Side-chain changes in a nanobody against a DUF1273 domain-containing protein

The target is a DUF1273 domain-containing protein from a Clostridiales bacterium.

Target sequence: MNLCNITPPEQTCCFTGHRRIQPSQVEELNKRLSSIIDTLYKEGVRHFRCGGALGFDSLAALAVIRSKREHSDIRLILILPCIDQTHGWSRADERIYERIRESADEVVYTATEYSRQNMLLRDRALVDGCGICVAYMNSASGGTGYTVRYAVRSGLRVLNLGKSAIPIFTTA

Starting nanobody, numbered sequentially along the chain: EVKLVESGGGLVQPGGSLRLSCAASGSNSFMVIMGWYRQTPGKQRDLVADIILGGITYYGDSVKGRFTISRDNTKNTVYLQMNSLKPEDTAVYYCYGHQLQRPEYWGQGTQVTVSS

Backbone model:
């Protein structure tokens, strides 16, 4: 099934963020994710794309799943880099991933095996076709920085839940 | 320090009901998943039920339809409603919690005994 062929970009949001979340930030971030998803829903967003990584990706997916319980037209799409990405994860983290994957409306694997290049391909697939990107970025370096820069260059509206002092480039 | 404190265990006749509670407290105690394991002497802990942010629940096969897990995020508390209790439900019930990428937290356990 290919939901991207029938969905306008303005109705599609992707999430990107750091893999580690300080325990002190989890509750507030969970609340902010619910709030921003509700706002976007009221603006007409229906399709939400998440990666399968630990950290922000997990919290974002869980917030979308929570919103799906109240809004049956919300769709969760997982854009995953490879089939076996949970190697080395704790059993508890793997259980959370399994539950998220089982709750998704669509699961897309962008590659069969892990590689740096395949992670970059996943990051682009996460963004392509979206009008909005919700980010959790506290540093401009790394994979999150790459994805946010790609989203900015692609013309997406980027909303950062991370440090407000980090410049988020916009089309000006 | 994060602490998980169970309550609500006790002795009940077969067919009866109990409601377990587990409150998470302490600095940075918000959990992504909370739930219950149970253990009988000489056996490994078995997952009874858990609930993840987003309302996703899981139940072990032996308790489906009889037990209900729920969560109050404002009180950082998970509940296990246990109905139609059977002697084989007799065990020490442990609350557990997990915050992502950290070791699981465990309660001290509460005894549930189902006996006539």
């Amino acid at each position: 099934m290919n939901l991207c062929n029938i969905t306008p970009p303005e109705q599609t949001c992707c999430f990107t963020g750091h893999r580690r979340i300080q325990p002190s930030q989890v509750e507030e971030l969970n609340k902010r994710l619910s709030s921003i998803i509700d706002t976007l829903y009221k603006e007409g967003v229906r399709h939400f794309r998440c990666g399968g990584a630990l950290g922000f990706d997990s919290l974002a997916a869980l917030a979308v799943i929570r919103s799906k319980r109240e809004h049956s037209d919300i769709r969760l799409i997982l854009i995953l880099p490879c089939i076996d990405q949970t190697h080395g994860w704790s059993r508890a983290d793997e259980r959370i991933y399994e539950r998220i994957r089982e709750s998704a409306d669509e699961v897309v694997y962008t590659a069969t095996e892990y590689s740096r290049q395949n992670m970059l391909l996943r990051d682009r697939a996460l963004v392509d076709g979206c009008g909005i990107c919700v980010a959790y970025m506290n540093s401009a370096s790394g994979g999150t920085g790459y994805t946010v820069r790609y989203a900015v260059r692609s013309g997406l509206r980027v909303l950062n839940l991370g440090k407000s002092a980090i410049p988020i480039f916009t089309t000006a | 320090e994060v602490k998980l404190v169970e309550s609500g265990g006790g002795l009940v006749q077969p067919g009866g009901s109990l409601r377990l509670s587990c409150a998470a407290s302490g600095s940075n105690s918000f959990m992504v998943i909370m739930g219950w394991y149970r253990q009988t002497p000489g056996k490994q802990r078995d997952l009874v039920a858990d609930i993840i942010l987003g309302g996703i629940t899981y139940y072990g096969d032996s308790v489906k339809g009889r037990f209900t897990i729920s969560r109050d995020n404002t009180k950082n508390t998970v509940y296990l409603q246990m109905n139609s209790l059977k002697p084989e439900d007799t065990a020490v019930y442990y609350c557990y919690g997990h915050q992502l990428q950290r070791p699981e937290y465990w309660g001290q356990g509460t005894q549930v005994t189902v006996s006539s």

All structures and binding changes here are computed predictions, not laboratory measurements.

The first step, Glu104→Phe in the binder's CDR3, is computed to be unfavorable. Either side chain rests against target Ala92, so the ring finds no new partner. Elsewhere, binder Tyr37 loses its hydrogen bond to target Arg95, and binder Leu100 loses contact with target Ser58. The starting design remains the parent sequence.

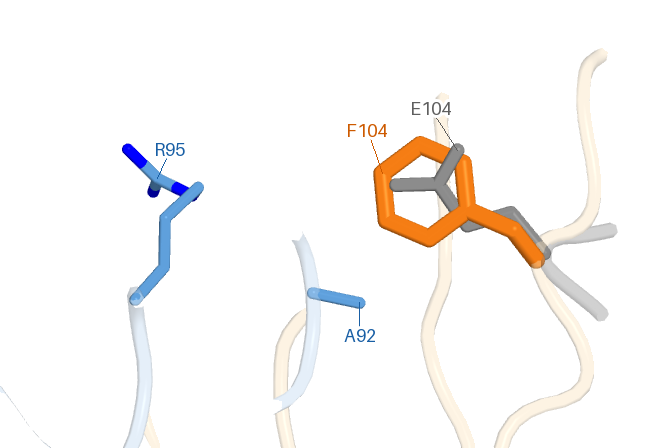
Glu104→Phe beside target Ala92 and Arg95, with the old side chain gray, the new one orange and target residues blue. Only one of the repeated predictions is pictured each time, with dashes for its possible hydrogen bonds; the discussion ignores those that don't recur across predictions.

Step 2 combines Tyr96→Ser, His98→Lys and Gln99→Arg, and the computed effect is unfavorable. In CDR3, Lys98 replaces histidine's hydrogen bond to target Asp93 with a salt bridge, while framework position 96 and CDR3 position 99 give up faint contacts with target Arg95 and Pro23. Packing shifts elsewhere too, with binder Ile52 leaving target Ile96. No single change can be blamed, but a new salt bridge is not enough to carry the set.

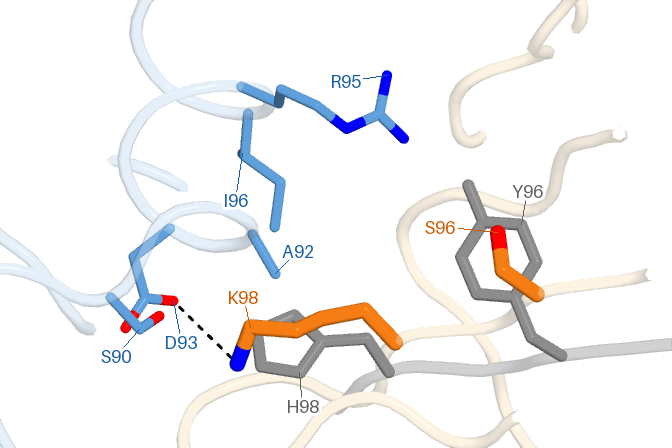
His98→Lys and Tyr96→Ser near target Ala92, Asp93, Arg95 and Ile96.

In step 3, Asn28→His in CDR1 is computed to be neutral. Histidine lies against target Pro23 and Ser24 just as asparagine does, and the parent sequence stands.

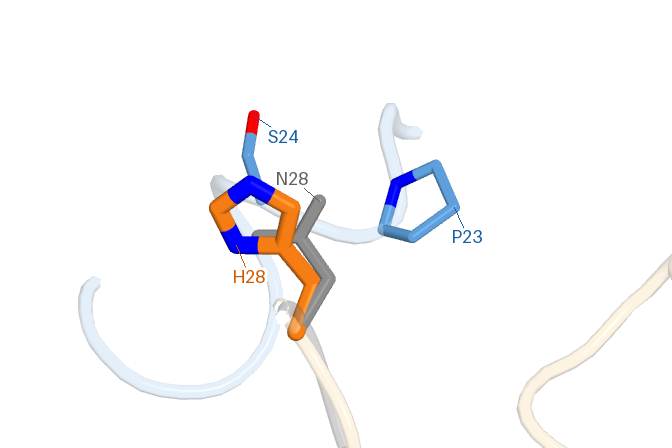
Asn28→His beside target Pro23 and Ser24.

Val32→Thr, Asp50→Pro and Ile52→Phe, made together in step 4, are computed to be strongly unfavorable. In the parent sequence, CDR1 Val32 touches target Ile96, while in CDR2 Asp50 forms a salt bridge with target Arg99 and Ile52 sits among target Leu62, Ile96 and Arg99. The variant cannot be placed reliably on the target. The lost charge, a proline within a strand and a crowded ring are all plausible causes.

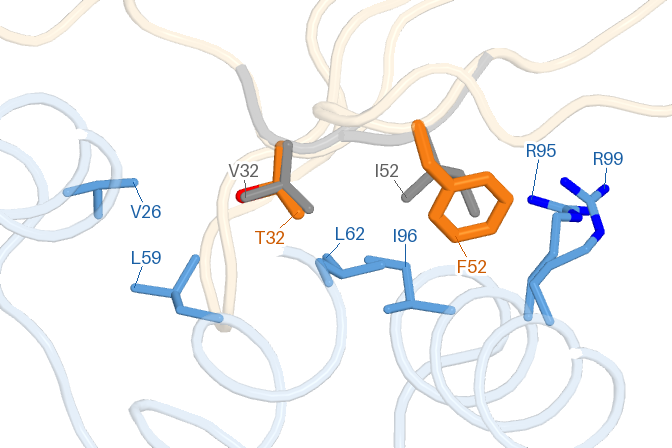
Ile52→Phe and Val32→Thr laid onto the parent's pose, near target Leu62, Ile96 and Arg99.

Step 5, Asn28→Gly, is computed to be favorable. Without a side chain, this CDR1 position only grazes target Pro23 and Ser24. Meanwhile binder Leu100 gains contact with target Gly55, and binder Gln101 loses a hydrogen bond to the backbone of target Arg19. These contacts do not clearly explain the gain. Gly28 enters the parent sequence.

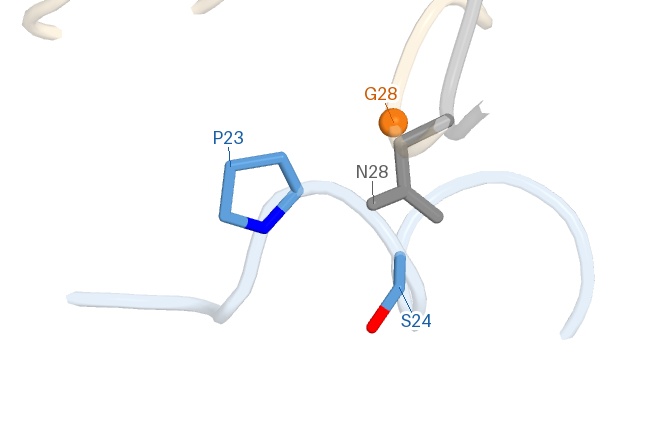
Asn28→Gly beside target Pro23 and Ser24.

For step 6, which joins Gly28→Leu, Asp50→Asn and Arg102→Lys, the computed result is strongly unfavorable, with no dependable model of the complex. In the parent sequence, Asp50 now pairs with both Arg95 and Arg99 of the target, and CDR3 Arg102 leans on target Pro23. Asparagine keeps aspartate's shape but cannot form those salt bridges. Both variants lacking Asp50 fare badly, which suggests that the charge matters, although neither isolates it.

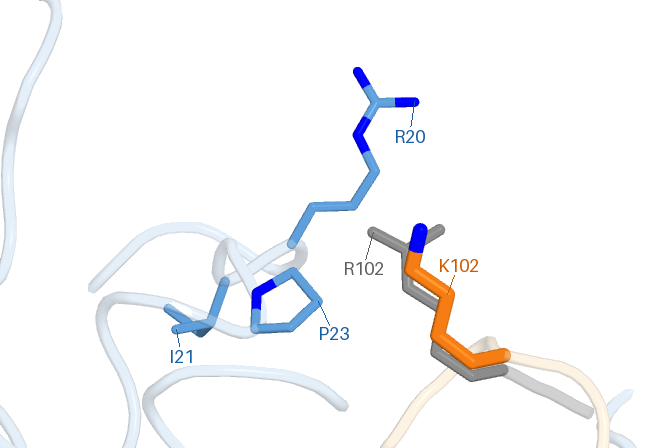
Arg102→Lys near target Arg20, Ile21 and Pro23.

Step 7 makes the CDR2 change Gly54→Asp, which is computed to be strongly unfavorable. The glycine lightly brushes target Leu62, Ile65, Arg66 and Arg69. Aspartate presses against that leucine and Arg66, and its backbone hydrogen-bonds to Arg69, but binder Ile56 loses target Ile65 and binder Glu104 loses target Ala92. An acid looks attractive near arginines, yet no salt bridge forms, and making room for it may displace its neighbors.

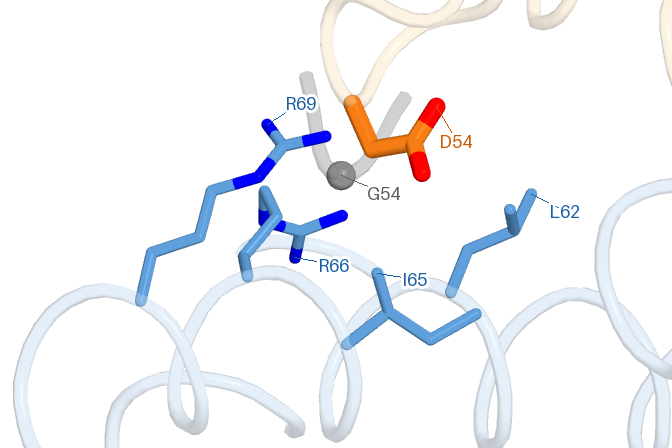
Gly54→Asp among target Leu62, Ile65, Arg66 and Arg69.

Ile52→Trp, alone in step 8, is computed to be strongly unfavorable and leaves the binder's placement uncertain. Isoleucine fits between target Leu62, Ile96 and Arg99, where an indole is probably too large. Crowding would also be consistent with the phenylalanine tried here in step 4.

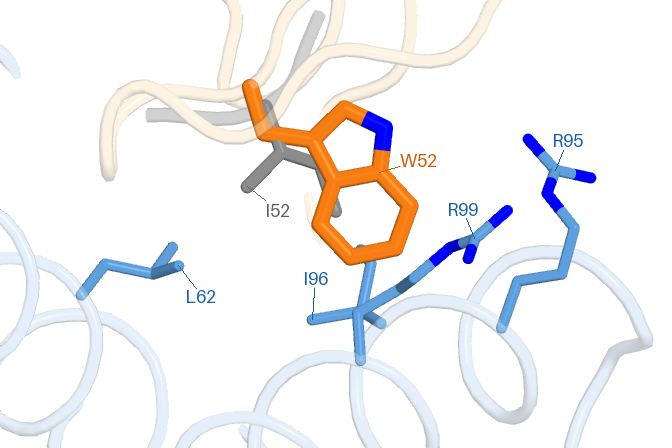
Ile52→Trp near target Leu62, Arg95, Ile96 and Arg99.

In step 9, Gly54→Thr is computed to be unfavorable. Threonine contacts target Leu62 and makes a backbone hydrogen bond to target Arg69, but binder Ile52 and Leu53 both come away from that leucine, and Ile52 also leaves target Ile96. Two different side chains at position 54 thus cost neighboring contacts, suggesting that this turn is best left with glycine.

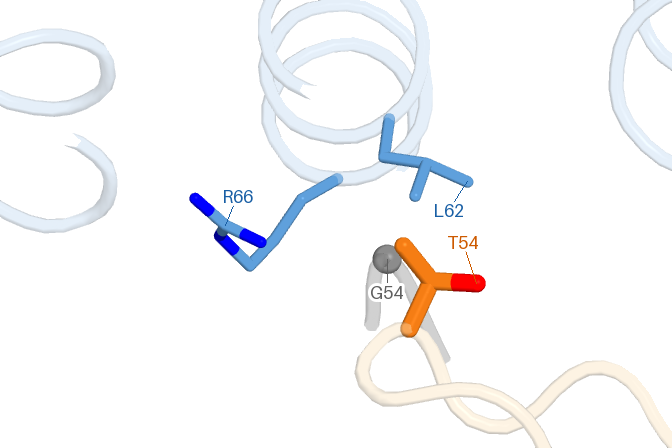
Gly54→Thr beside target Leu62 and Arg66.

Step 10 changes CDR3 by Leu100→Phe, and the computed effect is favorable. Both residues touch target Gly55, Ser58, Leu59 and Ile96. Since the partners are the same, the likely explanation is that the broader ring fills this largely nonpolar pocket more completely. Phe100 is carried forward.

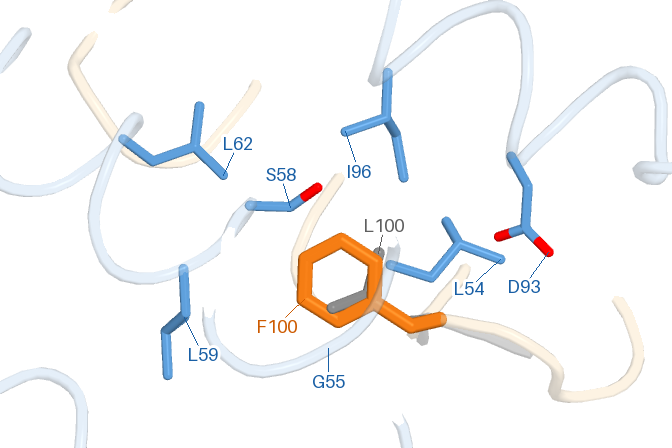
Leu100→Phe among target Leu54, Gly55, Ser58, Leu59 and Ile96.

Step 11 brings together Ile33→Ala, Gln101→Gly and Glu104→Asn, a set computed to be favorable. CDR1 position 33 and CDR3 position 104 retain only slight contact with target Ile96 and Ala92, respectively. Gly101 gives up packing against target Leu54 but keeps the backbone hydrogen bond to target Asp93. In the framework, Tyr37 takes over from Tyr96 in hydrogen-bonding to target Arg95, and Leu47 meets the same arginine, while binder Val32 and Gln99 lose target Ile96 and Val26. Smaller side chains may let the binder settle differently, though no one change can be credited. All three join the parent sequence.

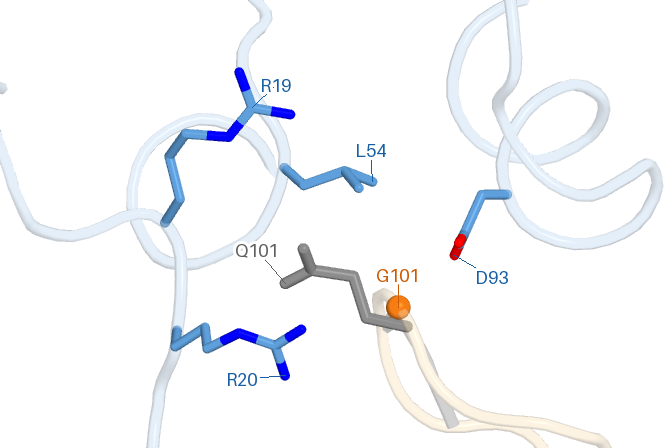
Gln101→Gly near target Arg19, Arg20, Leu54 and Asp93.

With Gly28→Ala, Gly55→Arg and Phe100→Ile, step 12 is computed to be strongly unfavorable. Ala28 restores packing against target Pro23 and Ser24. In CDR2, binder position 55 loses its backbone hydrogen bond to target Arg69 and puts a positive charge beside it. Ile100 still reaches target Leu54 and Leu59 but no longer target Gly55, Ser58 or Ile96. Charge repulsion and a poorly filled pocket could both contribute.

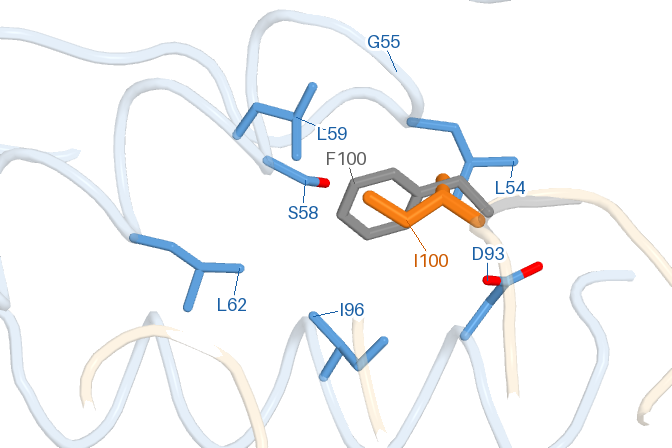
Phe100→Ile among target Leu54, Gly55, Ser58, Leu59 and Ile96.

The framework change Tyr96→Phe in step 13 is computed to make little difference and is not kept. The tyrosine by now only skims target Arg95, and phenylalanine has no consistent partner, so the hydroxyl appears dispensable.

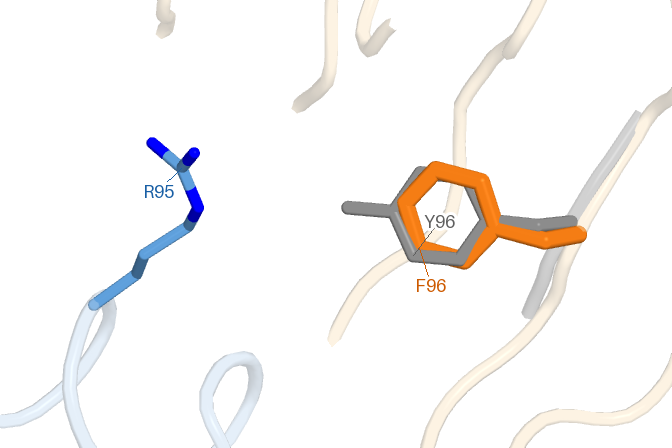
Tyr96→Phe near target Arg95.

Step 14, Phe100→Tyr, is computed to be strongly unfavorable. The ring keeps its contacts with target Leu54, Ser58, Leu59 and Ile96 and adds a hydrogen bond to the serine, but loses target Gly55. The hydroxyl may push the ring out of position, or cost more to strip of water than the new bond repays.

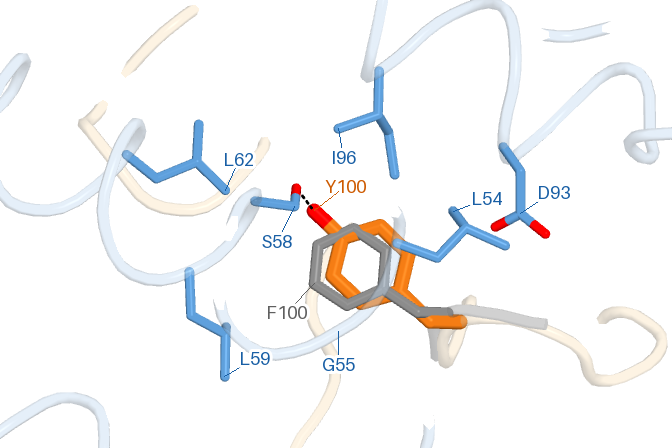
Phe100→Tyr among target Leu54, Gly55, Ser58, Leu59 and Ile96.

In step 15, the computed effect of Gly101→Leu is neutral. Leucine adds packing against target Arg20 and Leu54 and preserves the backbone hydrogen bond to target Asp93, while binder Leu47 slips off target Arg95. The added contact brings no net benefit, and Gly101 stays.

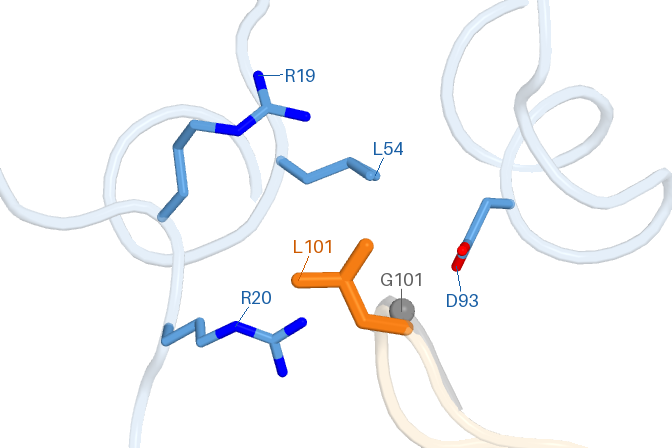
Gly101→Leu near target Arg19, Arg20, Leu54 and Asp93.

Phe100→Gly, in step 16, is computed to be unfavorable. All of the ring's pocket contacts disappear, leaving a faint touch on target Asp93, and binder Gln99 loses target Pro23. The penalty is smaller than for tyrosine, which hints that this pocket tolerates a vacancy better than an ill-fitting polar group.

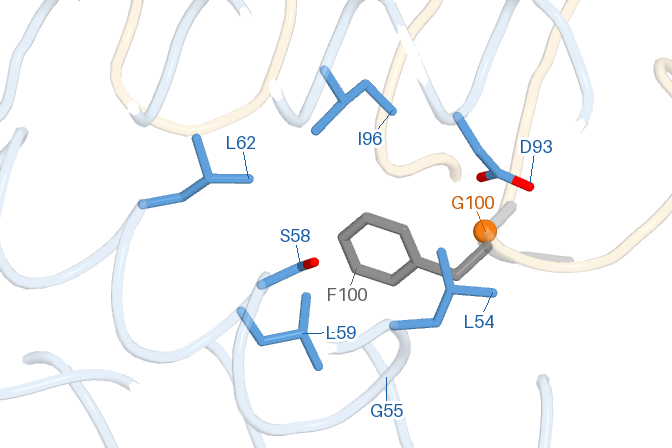
Phe100→Gly among target Leu54, Ser58, Leu59, Asp93 and Ile96.

Step 17 restores the starting residue with Gly28→Asn and is computed to be neutral. Asparagine again lies against target Pro23 and Ser24, while binder Gln99 loses that proline and binder Phe100 loses target Gly55. Glycine is retained, but its earlier advantage seems to depend on the surrounding sequence.

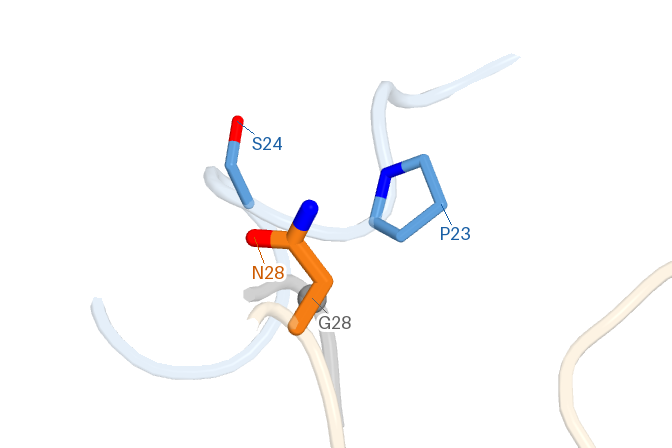
Gly28→Asn beside target Pro23 and Ser24.

In step 18, Gly101→Asp is computed to have no clear effect and is not adopted. Aspartate forms a salt bridge with target Arg20, touches target Leu54 and keeps the backbone hydrogen bond to target Asp93. It also brings its negative charge close to that same Asp93, so attraction and repulsion may cancel.

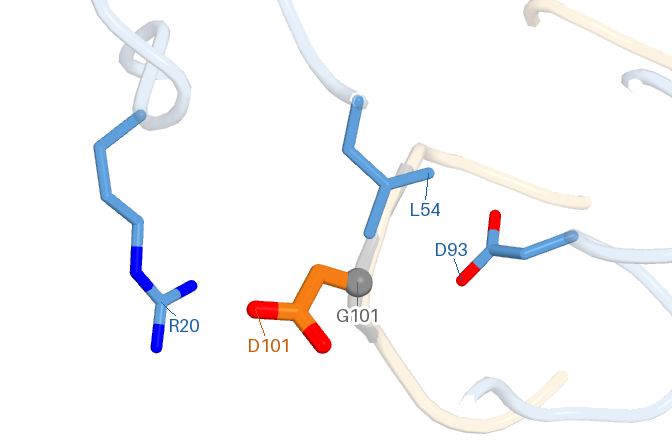
Gly101→Asp near target Arg20, Leu54 and Asp93.

The best design overall is the one from step 11, carrying Asn28→Gly, Ile33→Ala, Leu100→Phe, Gln101→Gly and Glu104→Asn. It is computed to be far more favorable than the start, and its interface is predicted with confidence.

Final sequence: EVKLVESGGGLVQPGGSLRLSCAASGSGSFMVAMGWYRQTPGKQRDLVADIILGGITYYGDSVKGRFTISRDNTKNTVYLQMNSLKPEDTAVYYCYGHQFGRPNYWGQGTQVTVSS

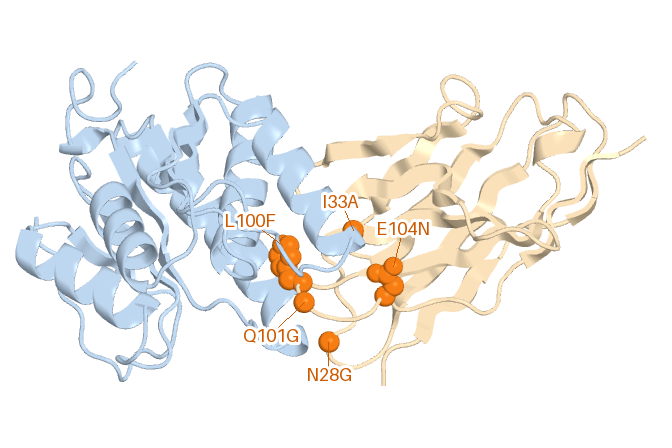
The final complex, with the target pale blue, the binder pale orange and side chains that differ from the start as orange spheres.

Against this target, the predictions favor a nonpolar ring at binder position 100, in the pocket formed by target Leu54, Gly55, Ser58, Leu59 and Ile96. Phenylalanine does better there than leucine or glycine, and far better than tyrosine. Nearby, binder His98 and the backbone of position 101 hydrogen-bond to target Asp93, with glycine, leucine and aspartate serving about equally at 101. Binder Phe30 covers target Val26, Glu27 and Asn30, and framework Tyr37 and Leu47 meet target Arg95, though these three binder positions are untested.

In CDR2, the predictions favor a compact hydrophobic Ile52 and a glycine at 54. On the weaker evidence of combined changes, they also favor binder Asp50 opposite target Arg99 and binder Gly55 beside target Arg69. They argue against a large ring at 52, a side chain at 54, a hydroxyl on the ring at 100 and, probably, a positive charge at 55. Close fit appears to count for more than extra polar bonds, since no variant whose new side chain adds a salt bridge or hydrogen bond is computed to be more favorable than its parent sequence.